Interviewer: This site on a MoaF-like domain-containing protein from Pseudomonadota mixes greasy and charged side chains across strands and loops. How does a nanobody cover the greasy ones without burying a charge unpaired?

Designer: That takes both shape and chemistry. Every structure and binding effect here is computed, and none is measured.

Interviewer: The target sequence is: MTMSLDRFPVGMKMDVSYPEFQVSLTLLSTTQLKFEIREGPFARAEVVDIDVLPLGNGLFAVSWQEKNGAAVASIQDHDRHLVHSFAALSSGELRRMTGTFTITRPSDVAGDEGARSQPVLNVANHQQTETRHG

The starting nanobody is: QVQLVESGGGLVQPGGSLRLSCVDSRSISIYSFKNWYRQAPGKERELVAALSFDGDTKYADSVKGRFTISRDNAKNTVYLQMRDLKPEDTAVYYCNLIESPWSRESPWGQGTQVTVSS

A model of the two together, with the target as the first chain:
């Protein structure tokens, strides 16, 4: 049972846009994420316990329990940047939403500090440049 | 379907106080977010106060320090305590109870009229 975490590194952020609200997700550890809704009458943040299940083909299942009683399961398509979410509410209602997201990975941010004082020729990752044609 | 009942509005002089109440057919403890909105004639409905299930509150700048949102689960009631009322506070006030951001938008009640006249 090998889980691939290469596409789910600690520190990864997702900014998700659903039709009815926006939420930011931050992976705090391999078992916890923080979600943050910054706008509106339900603005709040919460740290939740998660499990990440790689499904293949760039798909990941992520689920958690919220303090307000909602149970959420999301299928995240990291190739198409779509997320399909299912929320079971404490009332018994099942809600379904599809959203889009953008990702910021820790490696995308962490490299800027070292490069600031030295113009360094960027050597692209070899596997990245060799294997990616268009 | 209207399932919310707002009450407690009325005519009051500037500087006066009113306490609005909101009840629902279901227990208010199931709602993670309890809100008061208001709508003056010819204006958009605006958020006045919000209370989240964990006790955090949020207020419109125009009412901070004058209005307080609260709940009493034993009485199954959400309140808006309004103090130091001003003519600009004249509006129909609506309670809005949301179980989760995942929920569909809740239906609006009939509201309760607050009139502040000099």
């Amino acid at each position: 049972m090998t889980m691939s975490l290469d596409r789910f590194p600690v520190g990864m952020k997702m900014d998700v846009s659903y039709p009815e609200f926006q939420v930011s997700l931050t992976l705090l550890s391999t078992t916890q994420l923080k979600f943050e809704i910054r706008e509106g009458p339900f603005a709040r943040a919460e740290v939740v316990d998660i499990d990440v299940l790689p499904l293949g083909n760039g798909l990941f299942a992520v689920s958690w329990q919220e303090k307000n009683g909602a149970a959420v399961a999301s299928i995240q398509d990291h190739d198409r940047h779509l997320v399909h979410s299912f929320a079971a509410l404490s009332s018994g209602e099942l809600r379904r939403m599809t959203g889009t997201f953008t990702i910021t990975r820790p490696s995308d941010v962490a490299g800027d500090e070292g490069a600031r004082s030295q113009p360094v020729l960027n050597v692209a990752n070899h596997q990245q440049t060799e294997t990616r044609h268009g | 379907q209207v399932q919310l009942v707002e009450s407690g509005g009325g005519l009051v002089q500037p500087g006066g106080s009113l306490r609005l109440s909101c009840v629902d057919s279901r227990s208010i403890s199931i709602y993670s977010f309890k809100n008061w909105y208001r709508q003056a004639p010819g204006k958009e409905r605006e958020l006045v106060a919000a209370l989240s299930f964990d006790g955090d509150t949020k207020y419109a700048d125009s009412v901070k320090g004058r209005f307080t949102i609260s709940r009493d689960n034993a009485k199954n009631t959400v309140y808006l305590q309004m103090r130091d009322l001003k003519p600009e506070d004249t509006a129909v006030y609506y309670c809005n109870l949301i179980e989760s951001p995942w929920s569909r938008e809740s239906p609006w009640g009939q509201g309760t009229q607050v009139t502040v006249s000099s």

Numbering runs sequentially along each chain, without antibody conventions. The first mutant changes the nanobody's Arg26 to Leu in CDR1, with Glu99 to Asp and Pro101 to Lys in CDR3. What happens?

Designer: The starting design has no reliable pose, so these residues have no known partners. The mutant is predicted to weaken binding. Its placement is also uncertain, leaving the loss unexplained.

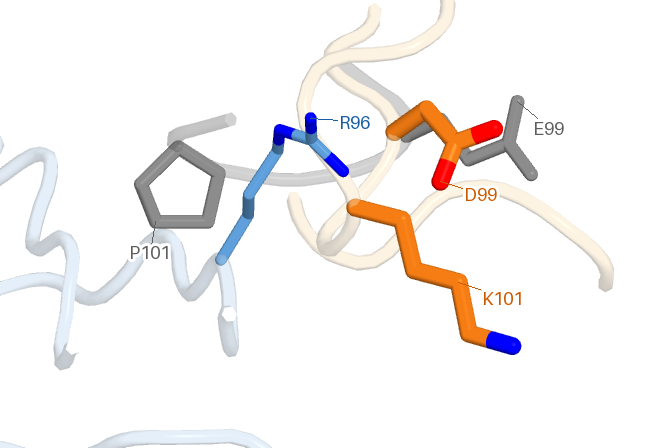
Glu99 to Asp and Pro101 to Lys near target Arg96, with old side chains gray, new ones orange and target residues blue. Only one of the repeated predictions is pictured each time, with dashes for its possible hydrogen bonds; a bond that most other predictions lack is treated as absent in the text.

Interviewer: What about Ser100 to Asn, in CDR3?

Designer: Ser100 likewise has no assignable contacts. This replacement is predicted to weaken binding, and with neither version settled on the target, I cannot say why.

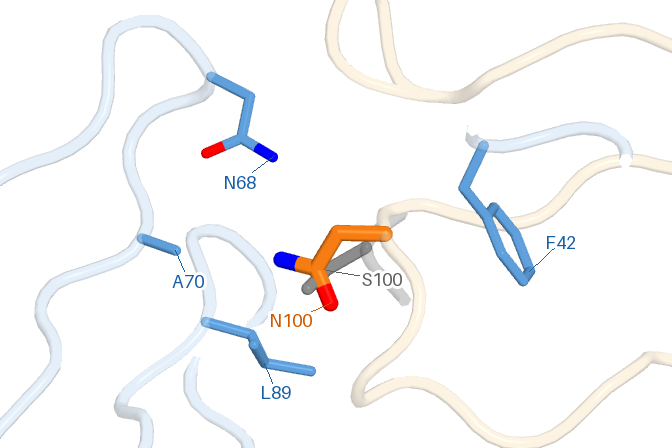
Ser100 to Asn, with target Phe42, Asn68 and Leu89.

Interviewer: And Ile98 to Tyr, in the same loop?

Designer: Ile98's partners are unknown too. Tyrosine is predicted to strengthen binding, and this becomes the baseline. A credible pose appears, with the ring against the target's Pro41 and Phe42. A flat aromatic face probably suits those two rings better than a branched aliphatic chain does.

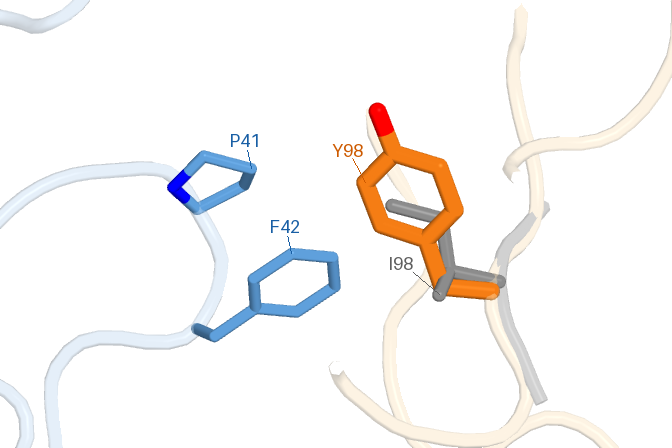
Ile98 to Tyr, with target Pro41 and Phe42.

Interviewer: Keeping Tyr98, what does Phe33 to Tyr do?

Designer: Phe33, in CDR1, rests against the target's Phe42 and Arg44. The replacement is predicted to weaken binding. The pose becomes uncertain; perhaps the added hydroxyl is hard to accommodate in this version of the nanobody.

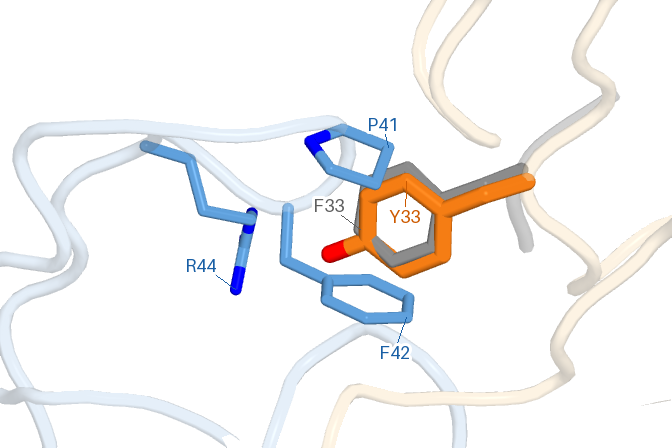
Phe33 to Tyr, with target Pro41, Phe42 and Arg44.

Interviewer: Next come Phe53 to Thr, Pro101 to Tyr and Trp102 to Gln. What do the originals touch?

Designer: Phe53, in CDR2, meets the target's Arg44, Lys67 and Asn68. Pro101 nestles against Phe21, Ile37 and Phe42. Trp102 covers Tyr18, Phe21, Val72, Ser85, Ala87, Arg95 and Met97, and its backbone hydrogen-bonds to Arg95. Together the replacements are predicted to weaken binding greatly, and no dependable pose survives. Losing the indole from that largely hydrophobic strand surface is a plausible cause, though it is not isolated.

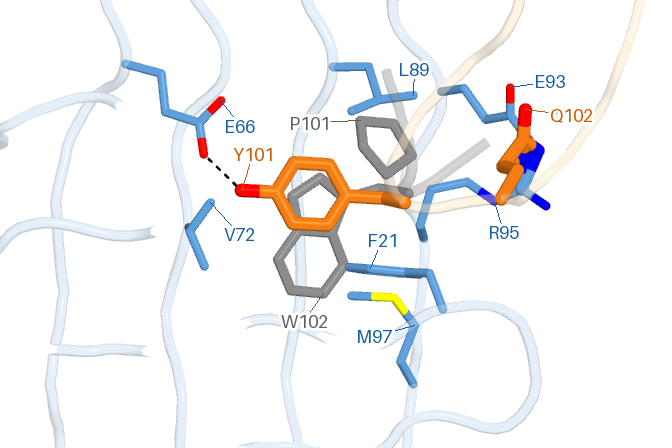
Trp102 to Gln and Pro101 to Tyr, with target Phe21, Val72, Arg95 and Met97.

Interviewer: Suppose Phe33 to Tyr comes with Ile30 to Arg and Lys58 to Asn?

Designer: Ile30, in CDR1, has no steady partner, Phe33 lies against the target's Phe42 and Arg44, and Lys58, in CDR2, grazes Gly40 and Ala43. The trio is predicted to strengthen binding greatly, and all three join the baseline.

Tyr33 keeps the same neighbors, and Arg30 makes no lasting contact. Asn58 hydrogen-bonds to the target's Gly40 backbone and sits against Ala43. The nanobody's Ser32 gains a hydrogen bond to Asn68, Ser52 meets Arg44, and Asp54 forms a salt bridge with that arginine. A shorter, neutral residue at 58 may let CDR2 settle closer. Since Tyr33 alone is unfavorable, its companions evidently matter, but neither is tested separately.

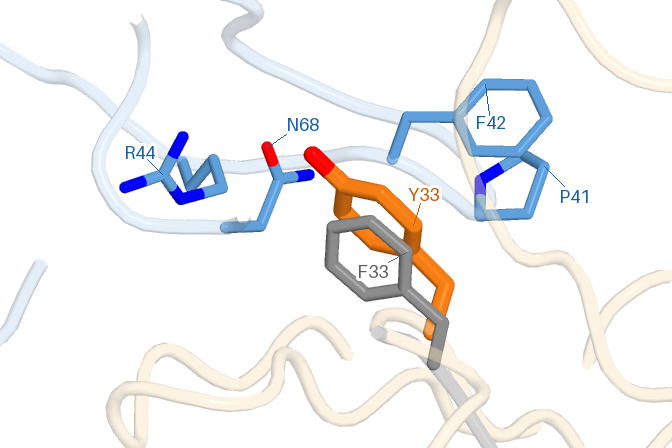
Phe33 to Tyr, with target Pro41, Phe42, Arg44 and Asn68.

Interviewer: From there, how do Ser52 to Arg, Asp54 to Ser and Tyr98 to Trp fare?

Designer: Ser52 touches the target's Arg44, Asp54 pairs with Arg44 and Lys67, and Tyr98 leans on Phe42. A large weakening of binding is predicted, with no trustworthy placement. Removing an acid and adding a base beside two positive target residues probably hurts, and the bulkier tryptophan may contribute.

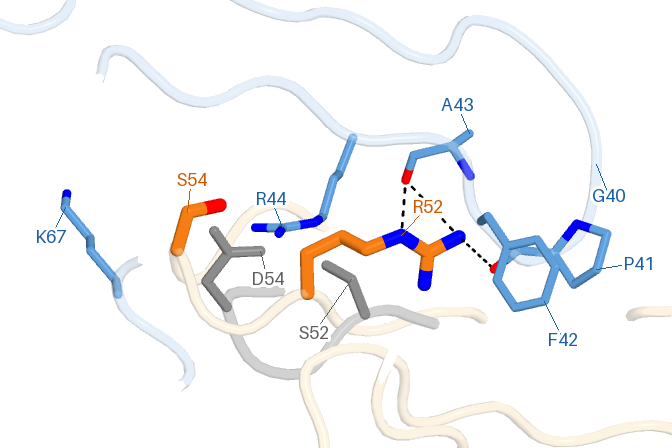
Ser52 to Arg and Asp54 to Ser, with target Arg44 and Lys67.

Interviewer: What of Lys34 to Pro, Asp56 to Ser and Asn58 back to Lys?

Designer: Lys34, in CDR1, has no regular partner. Asp56, in CDR2, contacts the target's Arg44 and hydrogen-bonds to the Ala45 backbone, while Asn58 bonds to Gly40 and touches Ala43. This mutant is predicted to weaken binding sharply. Its pose is unresolved; it may lose those backbone bonds, or proline may distort the nanobody itself.

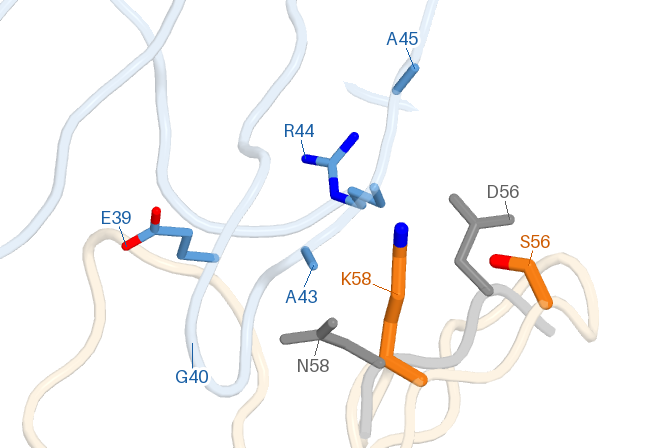
Asn58 to Lys and Asp56 to Ser, with target Gly40, Ala43, Arg44 and Ala45.

Interviewer: Take Tyr33 to Arg, Asn58 to Ser and Ser100 to Asn.

Designer: Tyr33 adjoins the target's Phe42 and Arg44, Asn58 holds Gly40 and Ala43, and Ser100 touches Leu89. These are predicted to weaken binding substantially, leaving the placement unclear. Arg33 could repel Arg44, and Asn100 is already unfavorable alone in the starting design.

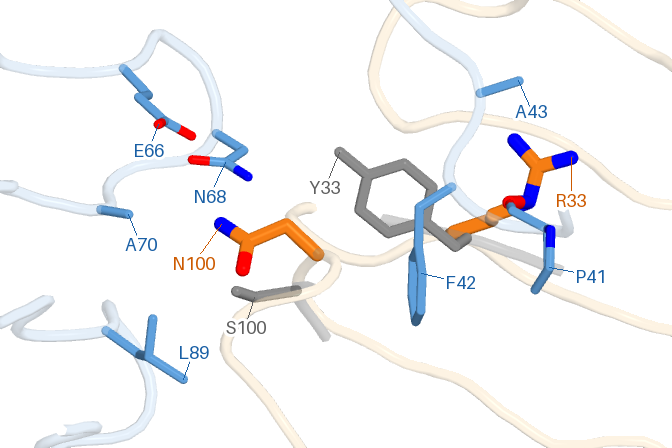
Tyr33 to Arg and Ser100 to Asn, with target Phe42, Asn68 and Leu89.

Interviewer: And Asp56 to Gln, Ser100 to Trp and Ser103 to Leu?

Designer: Asp56 engages the target's Arg44 and Ala45, Ser100 meets Leu89, and Ser103, in CDR3, just brushes Leu89 and Arg95. The combination is predicted to weaken binding greatly. No convincing pose emerges. All three side chains grow, so crowding is possible, and an acid near Arg44 disappears.

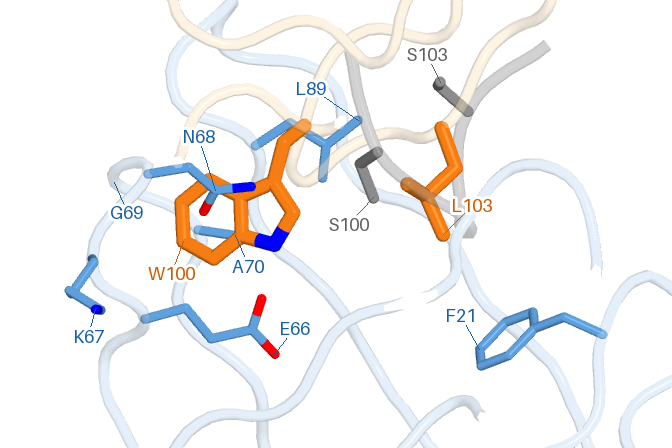
Ser100 to Trp and Ser103 to Leu, overlaid on the baseline pose, with target Phe21, Asn68 and Leu89.

Interviewer: What does Ile28 to Tyr do alone?

Designer: Ile28, in CDR1, makes no consistent target contact. The replacement is predicted to weaken binding. Tyr28 finds no steady partner either, but other contacts shift. The nanobody's Asp54 lies against Arg44, the Glu99 backbone bonds to Asn68, and Pro101 reaches Ile37, while Ser32 loses Asn68 and Ser100 loses Leu89. That exchange does not clearly explain the result.

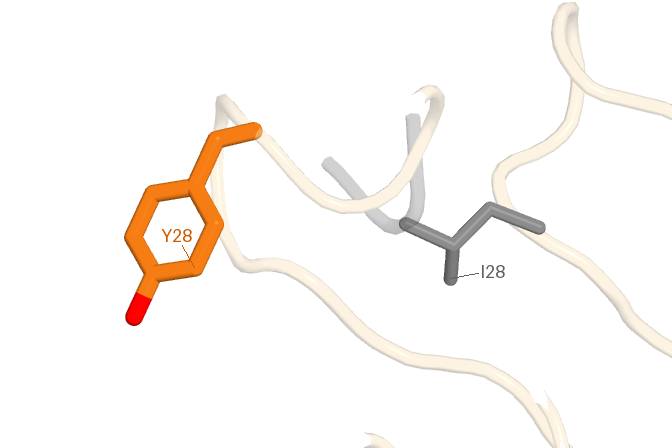
Ile28 to Tyr, with no target residue near enough to draw.

Interviewer: How about Asn35 to Arg, Phe53 to Arg and Asp54 to Leu?

Designer: Asn35, in CDR1, touches the target's Pro41. Phe53 spans Arg44, Lys67 and Asn68, and Asp54 pairs with both bases. Binding is predicted to weaken markedly, and the pose becomes unreliable. Again, an acid is removed and positive charge added opposite a positive patch, which suggests repulsion.

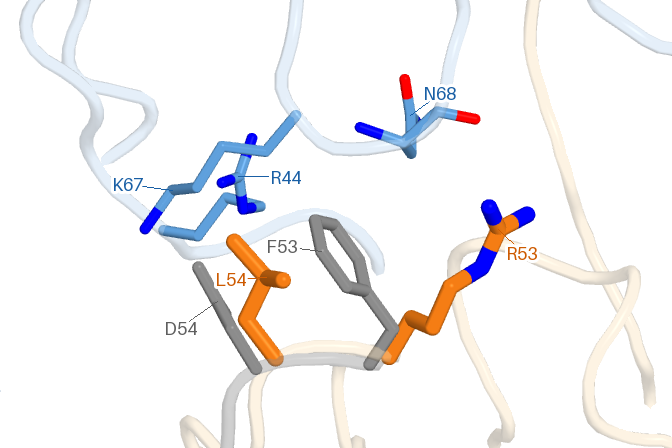
Phe53 to Arg and Asp54 to Leu, overlaid on the baseline pose, with target Arg44, Lys67 and Asn68.

Interviewer: Consider Ser32 to Ala, Tyr98 to Thr and Ser100 to Thr.

Designer: Ser32 hydrogen-bonds to the target's Asn68, Tyr98 contacts Phe42, and Ser100 contacts Leu89. This set is predicted to weaken binding severely, without a settled pose. Alanine cannot make that side-chain bond, and threonine probably covers Phe42 poorly, but their effects cannot be separated.

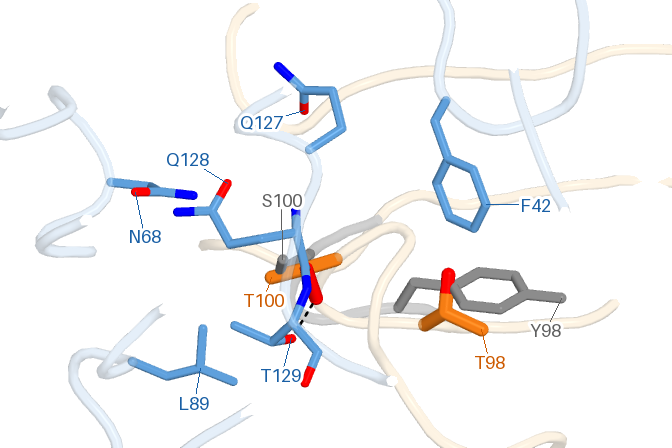
Ser100 to Thr and Tyr98 to Thr, with target Phe42, Asn68 and Leu89.

Interviewer: What follows from Tyr98 back to Ile, Arg104 to Gly and Glu105 to Arg, all in CDR3?

Designer: Tyr98 sits on the target's Phe42, Arg104 lies against Arg95 despite their like charges, and Glu105 has no stable partner. The prediction is that they greatly weaken binding. The placement is doubtful again. Undoing the helpful tyrosine is a likely contributor, and glycine may loosen the loop.

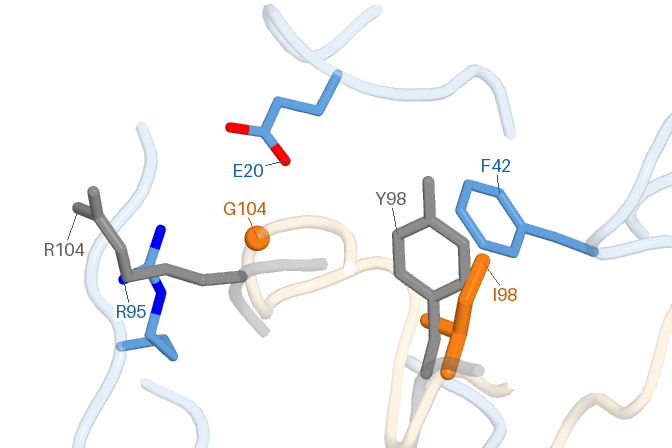
Arg104 to Gly and Tyr98 to Ile, with target Glu20, Phe42 and Arg95.

Interviewer: And Ile28 to Tyr with Ser29 to Phe and Glu105 to Arg?

Designer: None of the three originals touches the target steadily. This mutant is predicted to strengthen binding and becomes the baseline. Arg105 forms a salt bridge with the target's Glu20, hydrogen-bonds to its backbone, and lies against Phe42. Tyr28 only skims Ser91, and Phe29 has no lasting contact.

Elsewhere, the nanobody's Tyr31 and Glu99 backbone engage Asn68, and Asn35 bonds to the Pro41 backbone. Ser32 and Asn58 lose their hydrogen bonds, and Asp56 leaves Arg44. Trading an acid for a base near Glu20 is the likeliest explanation, although no mutant isolates it.

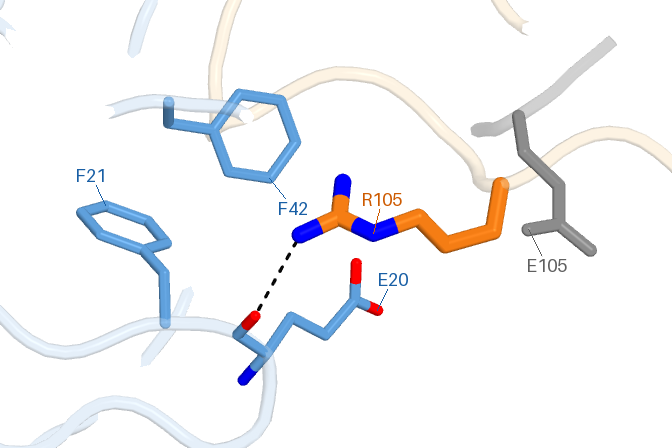
Glu105 to Arg, with target Glu20, Phe21 and Phe42.

Interviewer: Which design comes out best overall?

Designer: That one, with a confidently modelled interface and much stronger predicted binding than the start. It carries Tyr28, Phe29, Arg30, Tyr33, Asn58, Tyr98 and Arg105.

Its sequence is: QVQLVESGGGLVQPGGSLRLSCVDSRSYFRYSYKNWYRQAPGKERELVAALSFDGDTNYADSVKGRFTISRDNAKNTVYLQMRDLKPEDTAVYYCNLYESPWSRRSPWGQGTQVTVSS

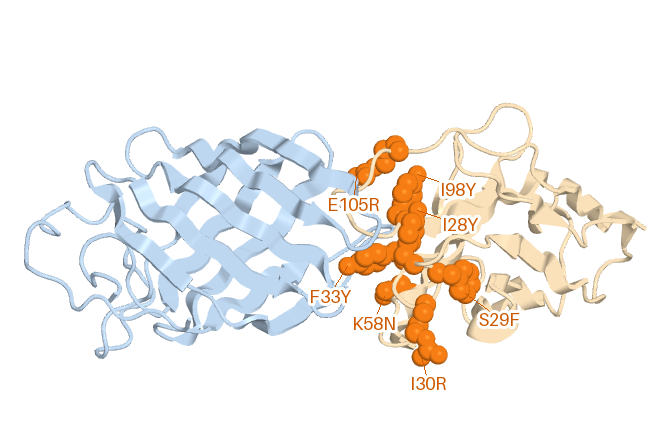
The final complex, with the target pale blue, the nanobody pale orange and side chains that differ from the start as orange spheres.

Interviewer: So what does this target want?

Designer: The predictions favor aromatic rings at nanobody positions 33 and 98 around the target's Phe42, with Tyr98 the only gain shown in isolation. Pro101 and Trp102 supply nonpolar cover for the strand surface around Phe21. Phe53 and acidic Asp54 suit the target's Arg44 and Lys67, while Arg104 and Arg105 answer its Glu93 and Glu20. Asn35 and Glu99 add hydrogen bonds to the target's loops.

The predictions disfavor positive charge facing Arg44, anything larger than serine among the residues tried at 100, and loss of the rings at 98 or 102. Most of that evidence comes from combined replacements, and a residue that is unfavorable alone can still belong in a better design.